Side-chain swaps in a minibinder against a Xanthobacter DUF2019 protein

The target was a DUF2019 domain-containing protein from Xanthobacter tagetidis, possibly one domain of it: MKSRIPPNSSVEELVELFVAIALDQEEANIDFDSRRFNKLYGQMDEARKRLKAMPGDKRSALVPLLQHPNLEVRLRAAKSTLAVAPEAARATLEALRKITHTPQASDAGMCLRALDQGICKPT

The starting design was a 64-residue minibinder: SKIERLMKELEDSEDIPEPVKKIMRETVEEAMEDPDPDISEEEHEKFIIKILDMFITRSKHLVN

Structure prediction before any mutation:
Amino acid sequence: MKSRIPPNSSVEELVELFVAIALDQEEANIDFDSRRFNKLYGQMDEARKRLKAMPGDKRSALVPLLQHPNLEVRLRAAKSTLAVAPEAARATLEALRKITHTPQASDAGMCLRALDQGICKPT
Amino acid sequence: SKIERLMKELEDSEDIPEPVKKIMRETVEEAMEDPDPDISEEEHEKFIIKILDMFITRSKHLVN
Repeated sequence: MKSRIPPNSSVEELVELFVAIALDQEEANIDFDSRRFNKLYGQMDEARKRLKAMPGDKRSALVPLLQHPNLEVRLRAAKSTLAVAPEAARATLEALRKITHTPQASDAGMCLRALDQGICKPT
Repeated sequence: SKIERLMKELEDSEDIPEPVKKIMRETVEEAMEDPDPDISEEEHEKFIIKILDMFITRSKHLVN
């Protein structure tokens, strides 16, 4: 089948997968491996879509990850919770933006600029 | 320089919409103008190169 995520994955299993994917994305960043990063992005997007489709929109289960010790996990969680927790997600992006000389800070700054200019509209 | 070549590649991209290029420029300029005094010029240059590479190779994912 085309999906690597079982059709009956629980919220907890999807959150664990989200974290695992984000940690692999951090390793891809360190290795300058754009192809691997983009493949992992697709896997994360699938996990997000599954959470979004659940009753009550279970992307809310990603909100505790805004406190995760890993910067890439925090960044991915912030971007993934903008529609369900806009204030907490933006606050996380603002904090990440201030961590100088990290790729997560630049990515967060891009995201905030896109939001402020209406280029990005989370749904 | 390598930074100049990457900036030209970003500006010449047909896959990146102009409003996105504008915020990419602003973000790179912000990083260039805020050097950490504890980081060498060589390390700072490598960081800017990394950011430009990220923008070029992940443009579709940065604003979605």

The site centred on a nonpolar patch formed by target M110, A114 and I119, bordered by the positive charges of R97 and R113. It continued over the target's T100 to P103 loop and onto a mixed aromatic and polar surface running from N29 to Y41. The binder's second helix lay against target M110 and R113, the following loop met target H101, and the third helix spanned much of the site. All structures and changes in binding came from computation, with nothing measured experimentally.

Round 1 made the swaps I23->S, E26->K and L62->F in the starting design, the first baseline. On the second helix, I23 had rested against target M110, R113, A114 and I119, and E26 had formed a salt bridge with R113. On the third, L62 had touched target M110 and made a backbone hydrogen bond with K79. The variant ranked far worse. The serine kept M110 and hydrogen-bonded to R113 but left A114 and I119, the lysine hardly reached R113, and the phenylalanine lay on target D107 and M110. Lost nonpolar cover and the broken charge pair probably both contributed.

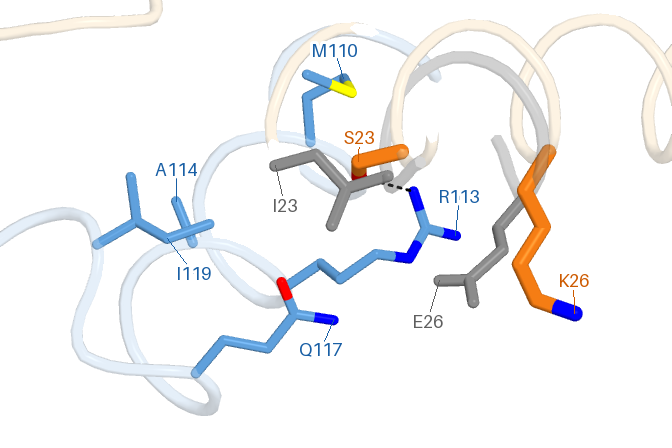
Binder I23->S and E26->K near target M110, R113, A114 and I119, with old side chains gray, new ones orange and target residues blue. These views use one predicted model apiece and draw its polar contacts as dashes; only those that persist from model to model count as bonds in the text.

Round 2 combined E26->R, E30->N and R58->Q. Both glutamates had paired with target R113, and E30 also with R97. Third-helix R58 had hydrogen-bonded to target N29 and leaned on F37, close to the like charge of R76. Predicted binding was greatly reduced. The salt bridges were gone, and the new arginine put a positive charge against R113. The glutamine kept N29 and F37, so the lost acids seemed the likelier cause.

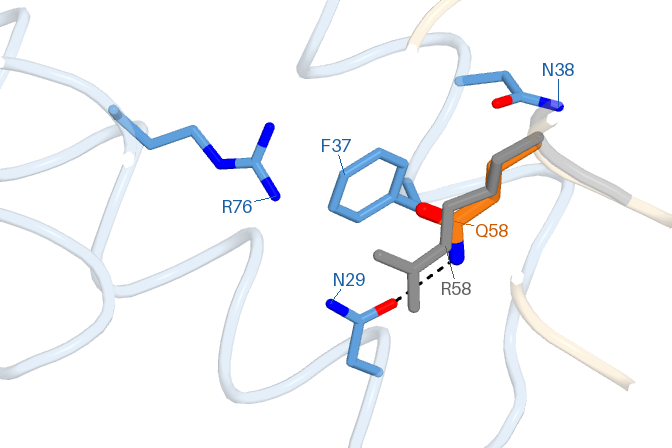
Binder R58->Q with target N29, F37, N38 and R76.

Round 3 brought D34->A, F47->H and T57->S. Loop residue D34 had only grazed target T100 and H101. On the third helix, F47 had covered target H101, T102 and P103, while T57 had hydrogen-bonded to target S34 and, through the backbone, N38. This design ranked better and became the baseline. The histidine stayed on H101 and T102, while the alanine and serine only brushed T100 and S34, respectively. A polar ring may have suited that largely polar target loop, but the contacts did not explain the gain, and no swap could be credited alone.

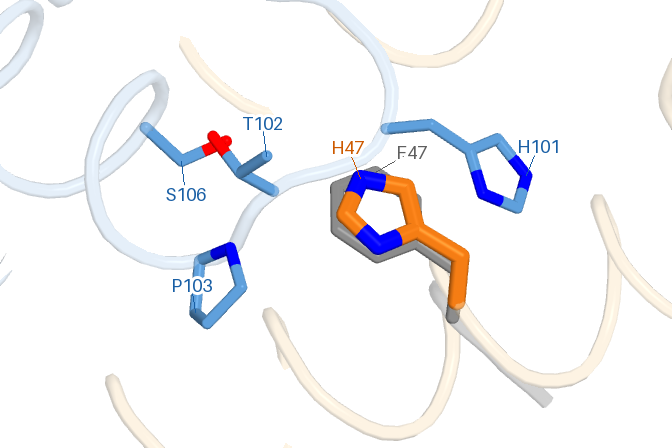
Binder F47->H with target H101, T102, P103 and S106.

In round 4 the swaps were T27->W, A31->T and M54->K. Second-helix T27 had sat against target S106 and M110 and hydrogen-bonded to R113. Binder A31 had skimmed target S106, and third-helix M54 had touched target D107. The result ranked far worse, and the binder could not be placed reliably. Tryptophan may have been too bulky for the threonine's space, but there was no trustworthy structure to check.

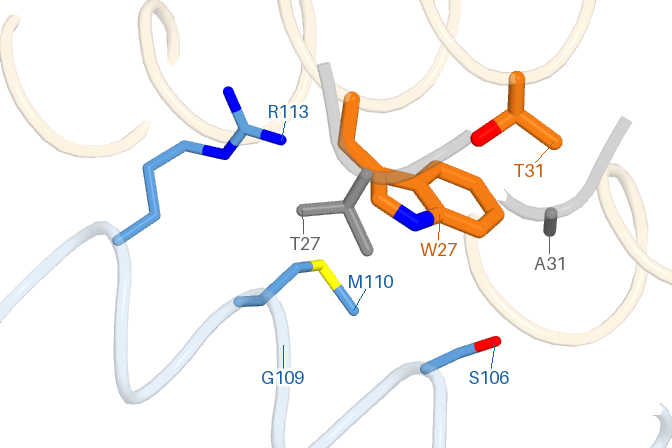
Binder T27->W and A31->T with target S106, G109, M110 and R113.

Round 5 paired I39->Q with V63->Y. Loop residue I39 had rested on target H101, and V63, at the end of the third helix, on target A114 and I119. Predicted binding was reduced. The glutamine scarcely met H101, and the tyrosine kept I119 but not A114. New hydrogen bonds elsewhere, to target S34 and N38, apparently did not repay the lost packing.

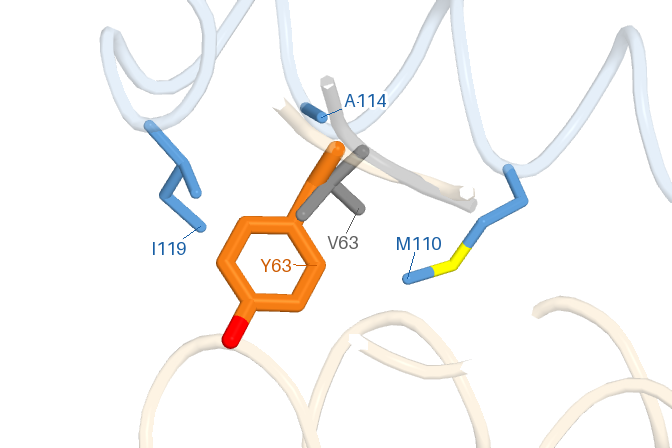
Binder V63->Y with target M110, A114 and I119.

Round 6 tried I39->F, I51->A and R58->Q, at positions that had touched target H101, S106, and N29 with F37, respectively. It ranked far below the baseline. The phenylalanine and glutamine kept those partners, but the alanine on the third helix hardly reached S106. A gap there was a plausible cost, as was losing the arginine's length or charge.

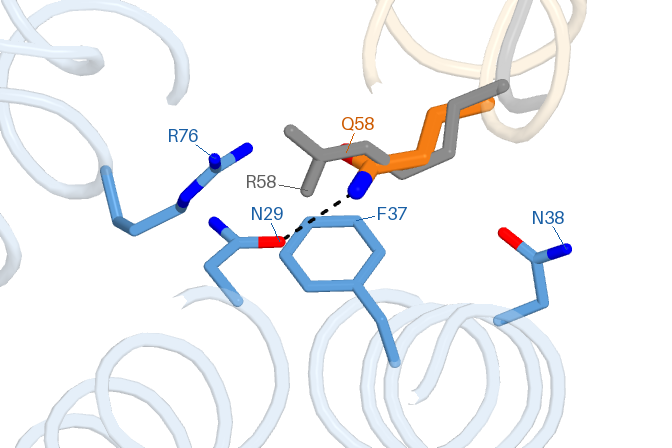
Binder R58->Q among target N29, F37, N38 and R76.

Next came E30->D, H44->L and R58->M in round 7. Binder E30 had bridged target R97 and R113, third-helix H44 had lightly touched target H101, and R58 had engaged target N29 and F37. Predicted binding was sharply reduced. The aspartate paired only with R113, presumably being too short to span both arginines. The methionine retained F37 but lost the N29 hydrogen bond, and the leucine remained peripheral.

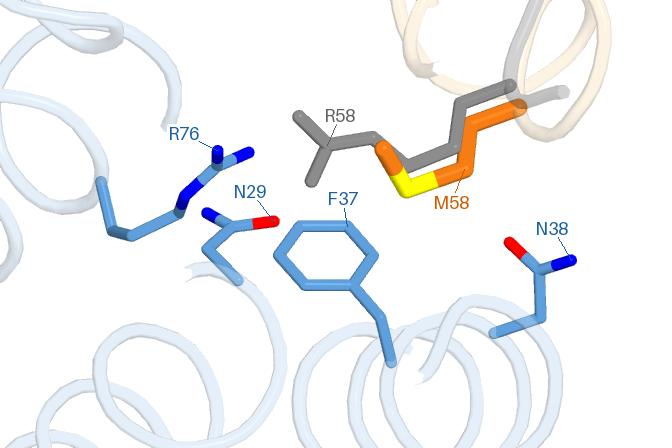
Binder R58->M with target N29, F37, N38 and R76.

Round 8 introduced P19->S, V20->D and K50->R. Early in the second helix, P19 and V20 had grazed target I119, and V20 also M110, while third-helix K50 had lain on target F32. The design ranked much worse. The serine settled on I119, and the arginine added target P103 and a hydrogen bond to the N29 backbone, but binder V63 traded target A114 and I119 for C120. An acid beside the nonpolar patch may have been costly.

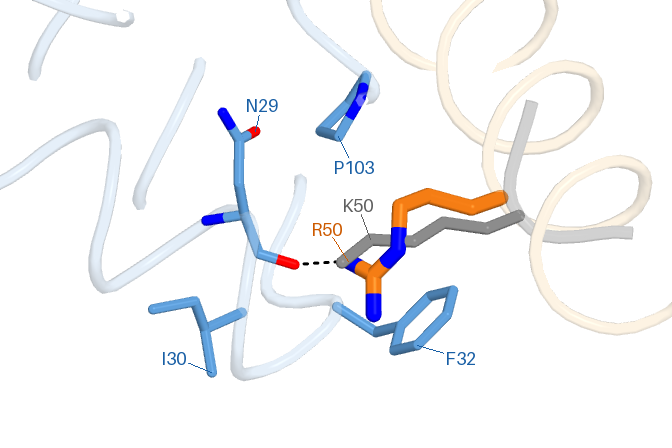
Binder K50->R with target N29, I30, F32 and P103.

Round 9 made T27->I, H47->Y and V63->L. The threonine had touched target S106 and M110 and hydrogen-bonded to R113, the histidine had covered H101 and T102, and the valine had met A114 and I119. This one ranked worse. The tyrosine added a hydrogen bond to S106, and the leucine exchanged I119 for M110. The isoleucine touched M110 and R113 without a hydrogen bond, and binder E30 lost target R97, suggesting a disturbed polar network around the arginines.

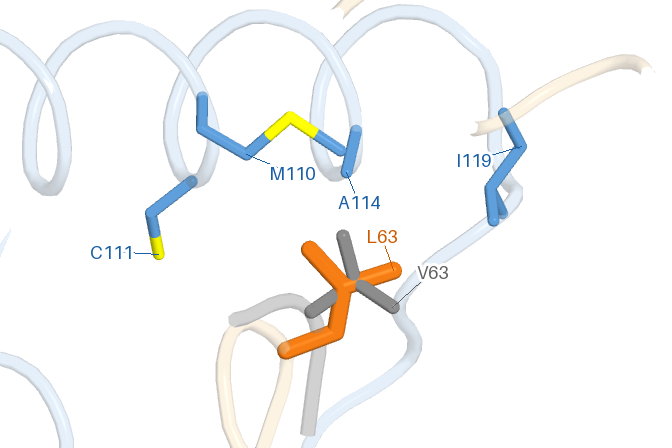
Binder V63->L with target M110, C111, A114 and I119.

In round 10, I23->Y and F55->G replaced residues that had met target M110 from the second and third helices, the isoleucine also touching R113 and A114. Predicted binding was heavily reduced. The tyrosine lay on target G109, M110 and R113, while the glycine offered M110 almost nothing. The binder shifted, and its T27 lost target S106 and the bond to R113. Adding bulk on one helix while removing it from the other probably unseated it.

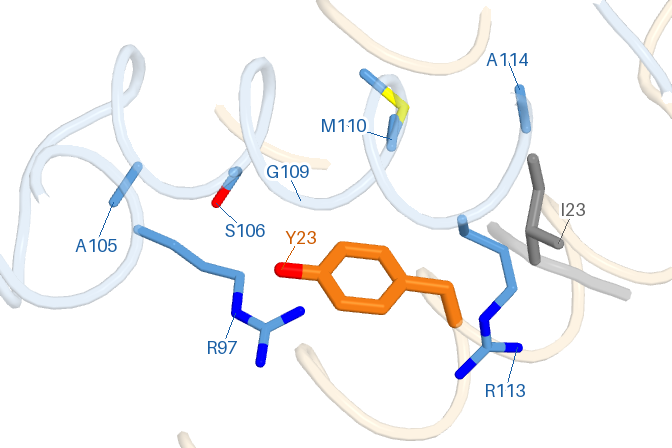
Binder I23->Y with target G109, M110, R113, A114 and their neighbours.

Round 11 combined E43->Y, K50->I and R58->S along the third helix. E43 had lacked a steady partner, K50 had touched target F32, and R58 had held target N29 and F37. The variant ranked worse. The tyrosine brushed target H101, the isoleucine covered F32 and P103, and the serine kept F37 but hydrogen-bonded to N38 in place of N29. The added packing may not have offset shortening the arginine.

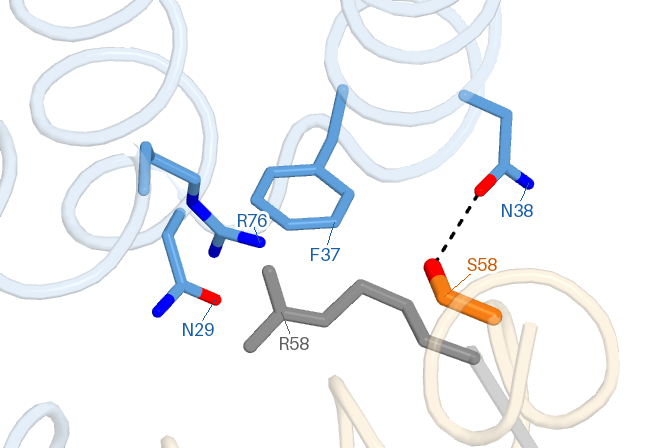
Binder R58->S with target N29, F37, N38 and R76.

Round 12 tested M24->R, A34->Y and I51->V. Second-helix M24 had lain against target M110, A34 had grazed target T100, and I51 had touched target S106. A large reduction in predicted binding followed. The arginine and valine kept their partners, the tyrosine found no steady one, and binder V63 lost target A114. These modest changes explained little, though a positive charge beside M110 and near R113 was a reasonable suspect.

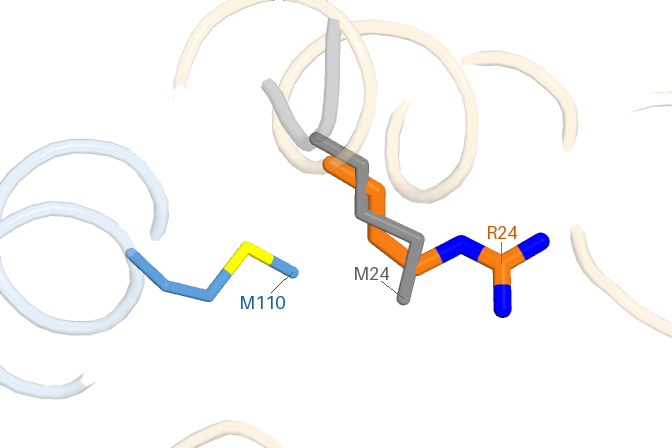
Binder M24->R with target M110.

For round 13 the swaps were I39->Y, K50->L and R58->S, where the old residues had met target H101, F32, and N29 with F37, respectively. It ranked far worse. The tyrosine stayed on H101 and the leucine spread across N29, F32 and P103, while the serine kept only F37. Nonpolar contact with N29 was perhaps a poor substitute for a hydrogen bond.

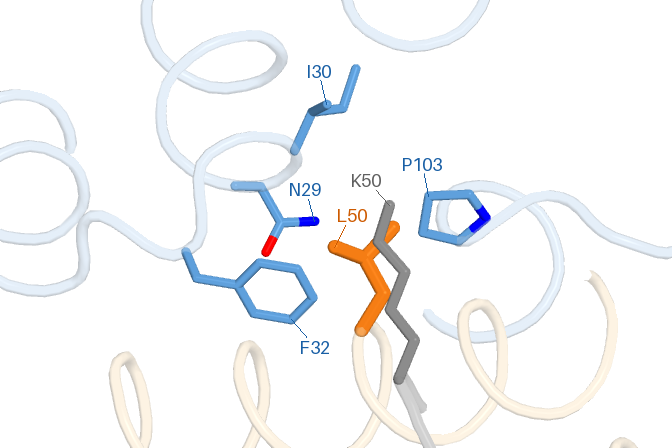
Binder K50->L with target N29, I30, F32 and P103.

Round 14 joined T27->S with E30->I. The threonine had contacted target S106, M110 and R113, and the glutamate had paired with R97 and R113. Predicted binding was strongly reduced. The serine preserved the R113 hydrogen bond but lost the packing, likely for want of threonine's methyl group. The isoleucine could form no salt bridge, and binder E26 lost its own, leaving both target arginines without an acidic partner on the binder.

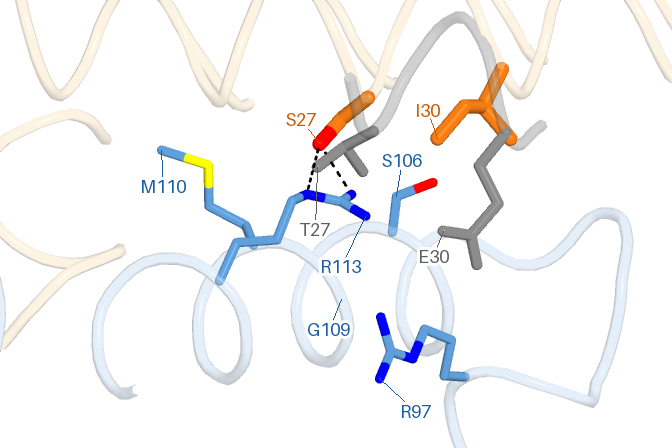
Binder T27->S and E30->I with target R97, S106, M110 and R113.

Round 15 made I51->V and H61->Q on the third helix. I51 had touched target S106, while H61 had hydrogen-bonded to target N38 and rested on Y41. Predicted binding was improved, and both swaps entered the baseline. The valine kept S106, and the glutamine gave up the N38 bond to lie against both F37 and Y41. Binder A34, M54 and L62 gained contact with target T100, S106 and D107, respectively. The pair may have let the binder seat more closely, though neither swap was tested alone.

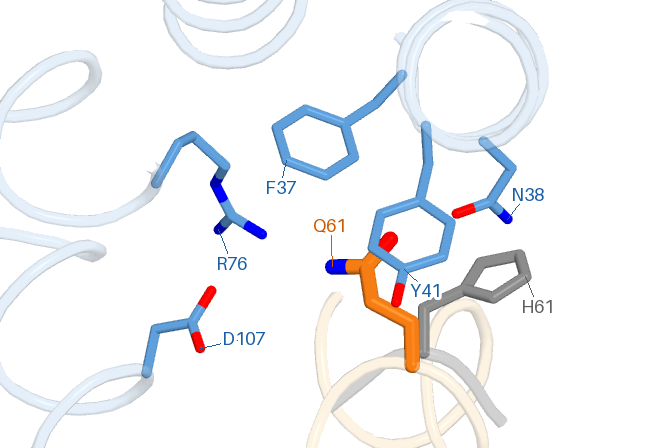
Binder H61->Q with target F37, N38, Y41, R76 and D107.

Round 16 applied M24->Q, E30->D and R58->Y. The methionine had touched target M110, the glutamate R97 and R113, and the arginine N29 and F37. The variant ranked far worse than the new baseline. The glutamine and tyrosine kept their partners, the latter adding target S34, but the aspartate missed R97 and binder T27 slipped off target M110. As in round 7, the shorter acid was a likely contributor.

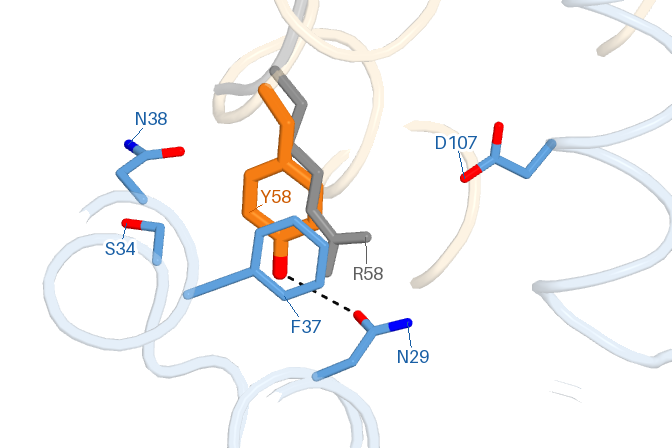
Binder R58->Y with target N29, S34, F37, N38 and D107.

The best design came from round 15 and carried D34->A, F47->H, I51->V, T57->S and H61->Q. It ranked far better than the start, with a confidently predicted interface. Its sequence was: SKIERLMKELEDSEDIPEPVKKIMRETVEEAMEAPDPDISEEEHEKHIIKVLDMFISRSKQLVN

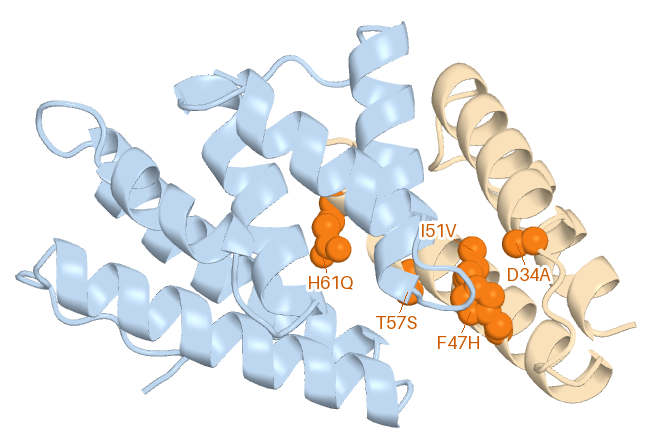
The whole final complex, with the target pale blue, the binder pale orange and side chains that differ from the start as orange spheres.

The predictions favored a binder that covered target M110, A114 and I119 with fitted nonpolar side chains, supplied here by binder I23, M24, F55, L62 and V63. Beside that patch they favored glutamates at binder 26 and 30, the latter long enough to reach both target R97 and R113, and a threonine at 27 that could both pack and hydrogen-bond. Along the third helix, the preferred combination set binder H47 on target H101 and T102, K50 on F32, V51 on S106, S57 by S34, and Q61 on F37 and Y41. Binder R58 looked worth keeping for its hold on target N29 and F37 despite nearby R76, since every variant without it ranked lower.

Because swaps always came in groups, each preference remained an inference. With that caution, the predictions argued against shortening, neutralizing or reversing the acids facing the target arginines, putting new charge beside the nonpolar patch, crowding binder 23 or 27 with large rings, and cutting 51 or 55 down to the smallest side chains. They favored preserving this central fit over collecting extra contacts at the edges.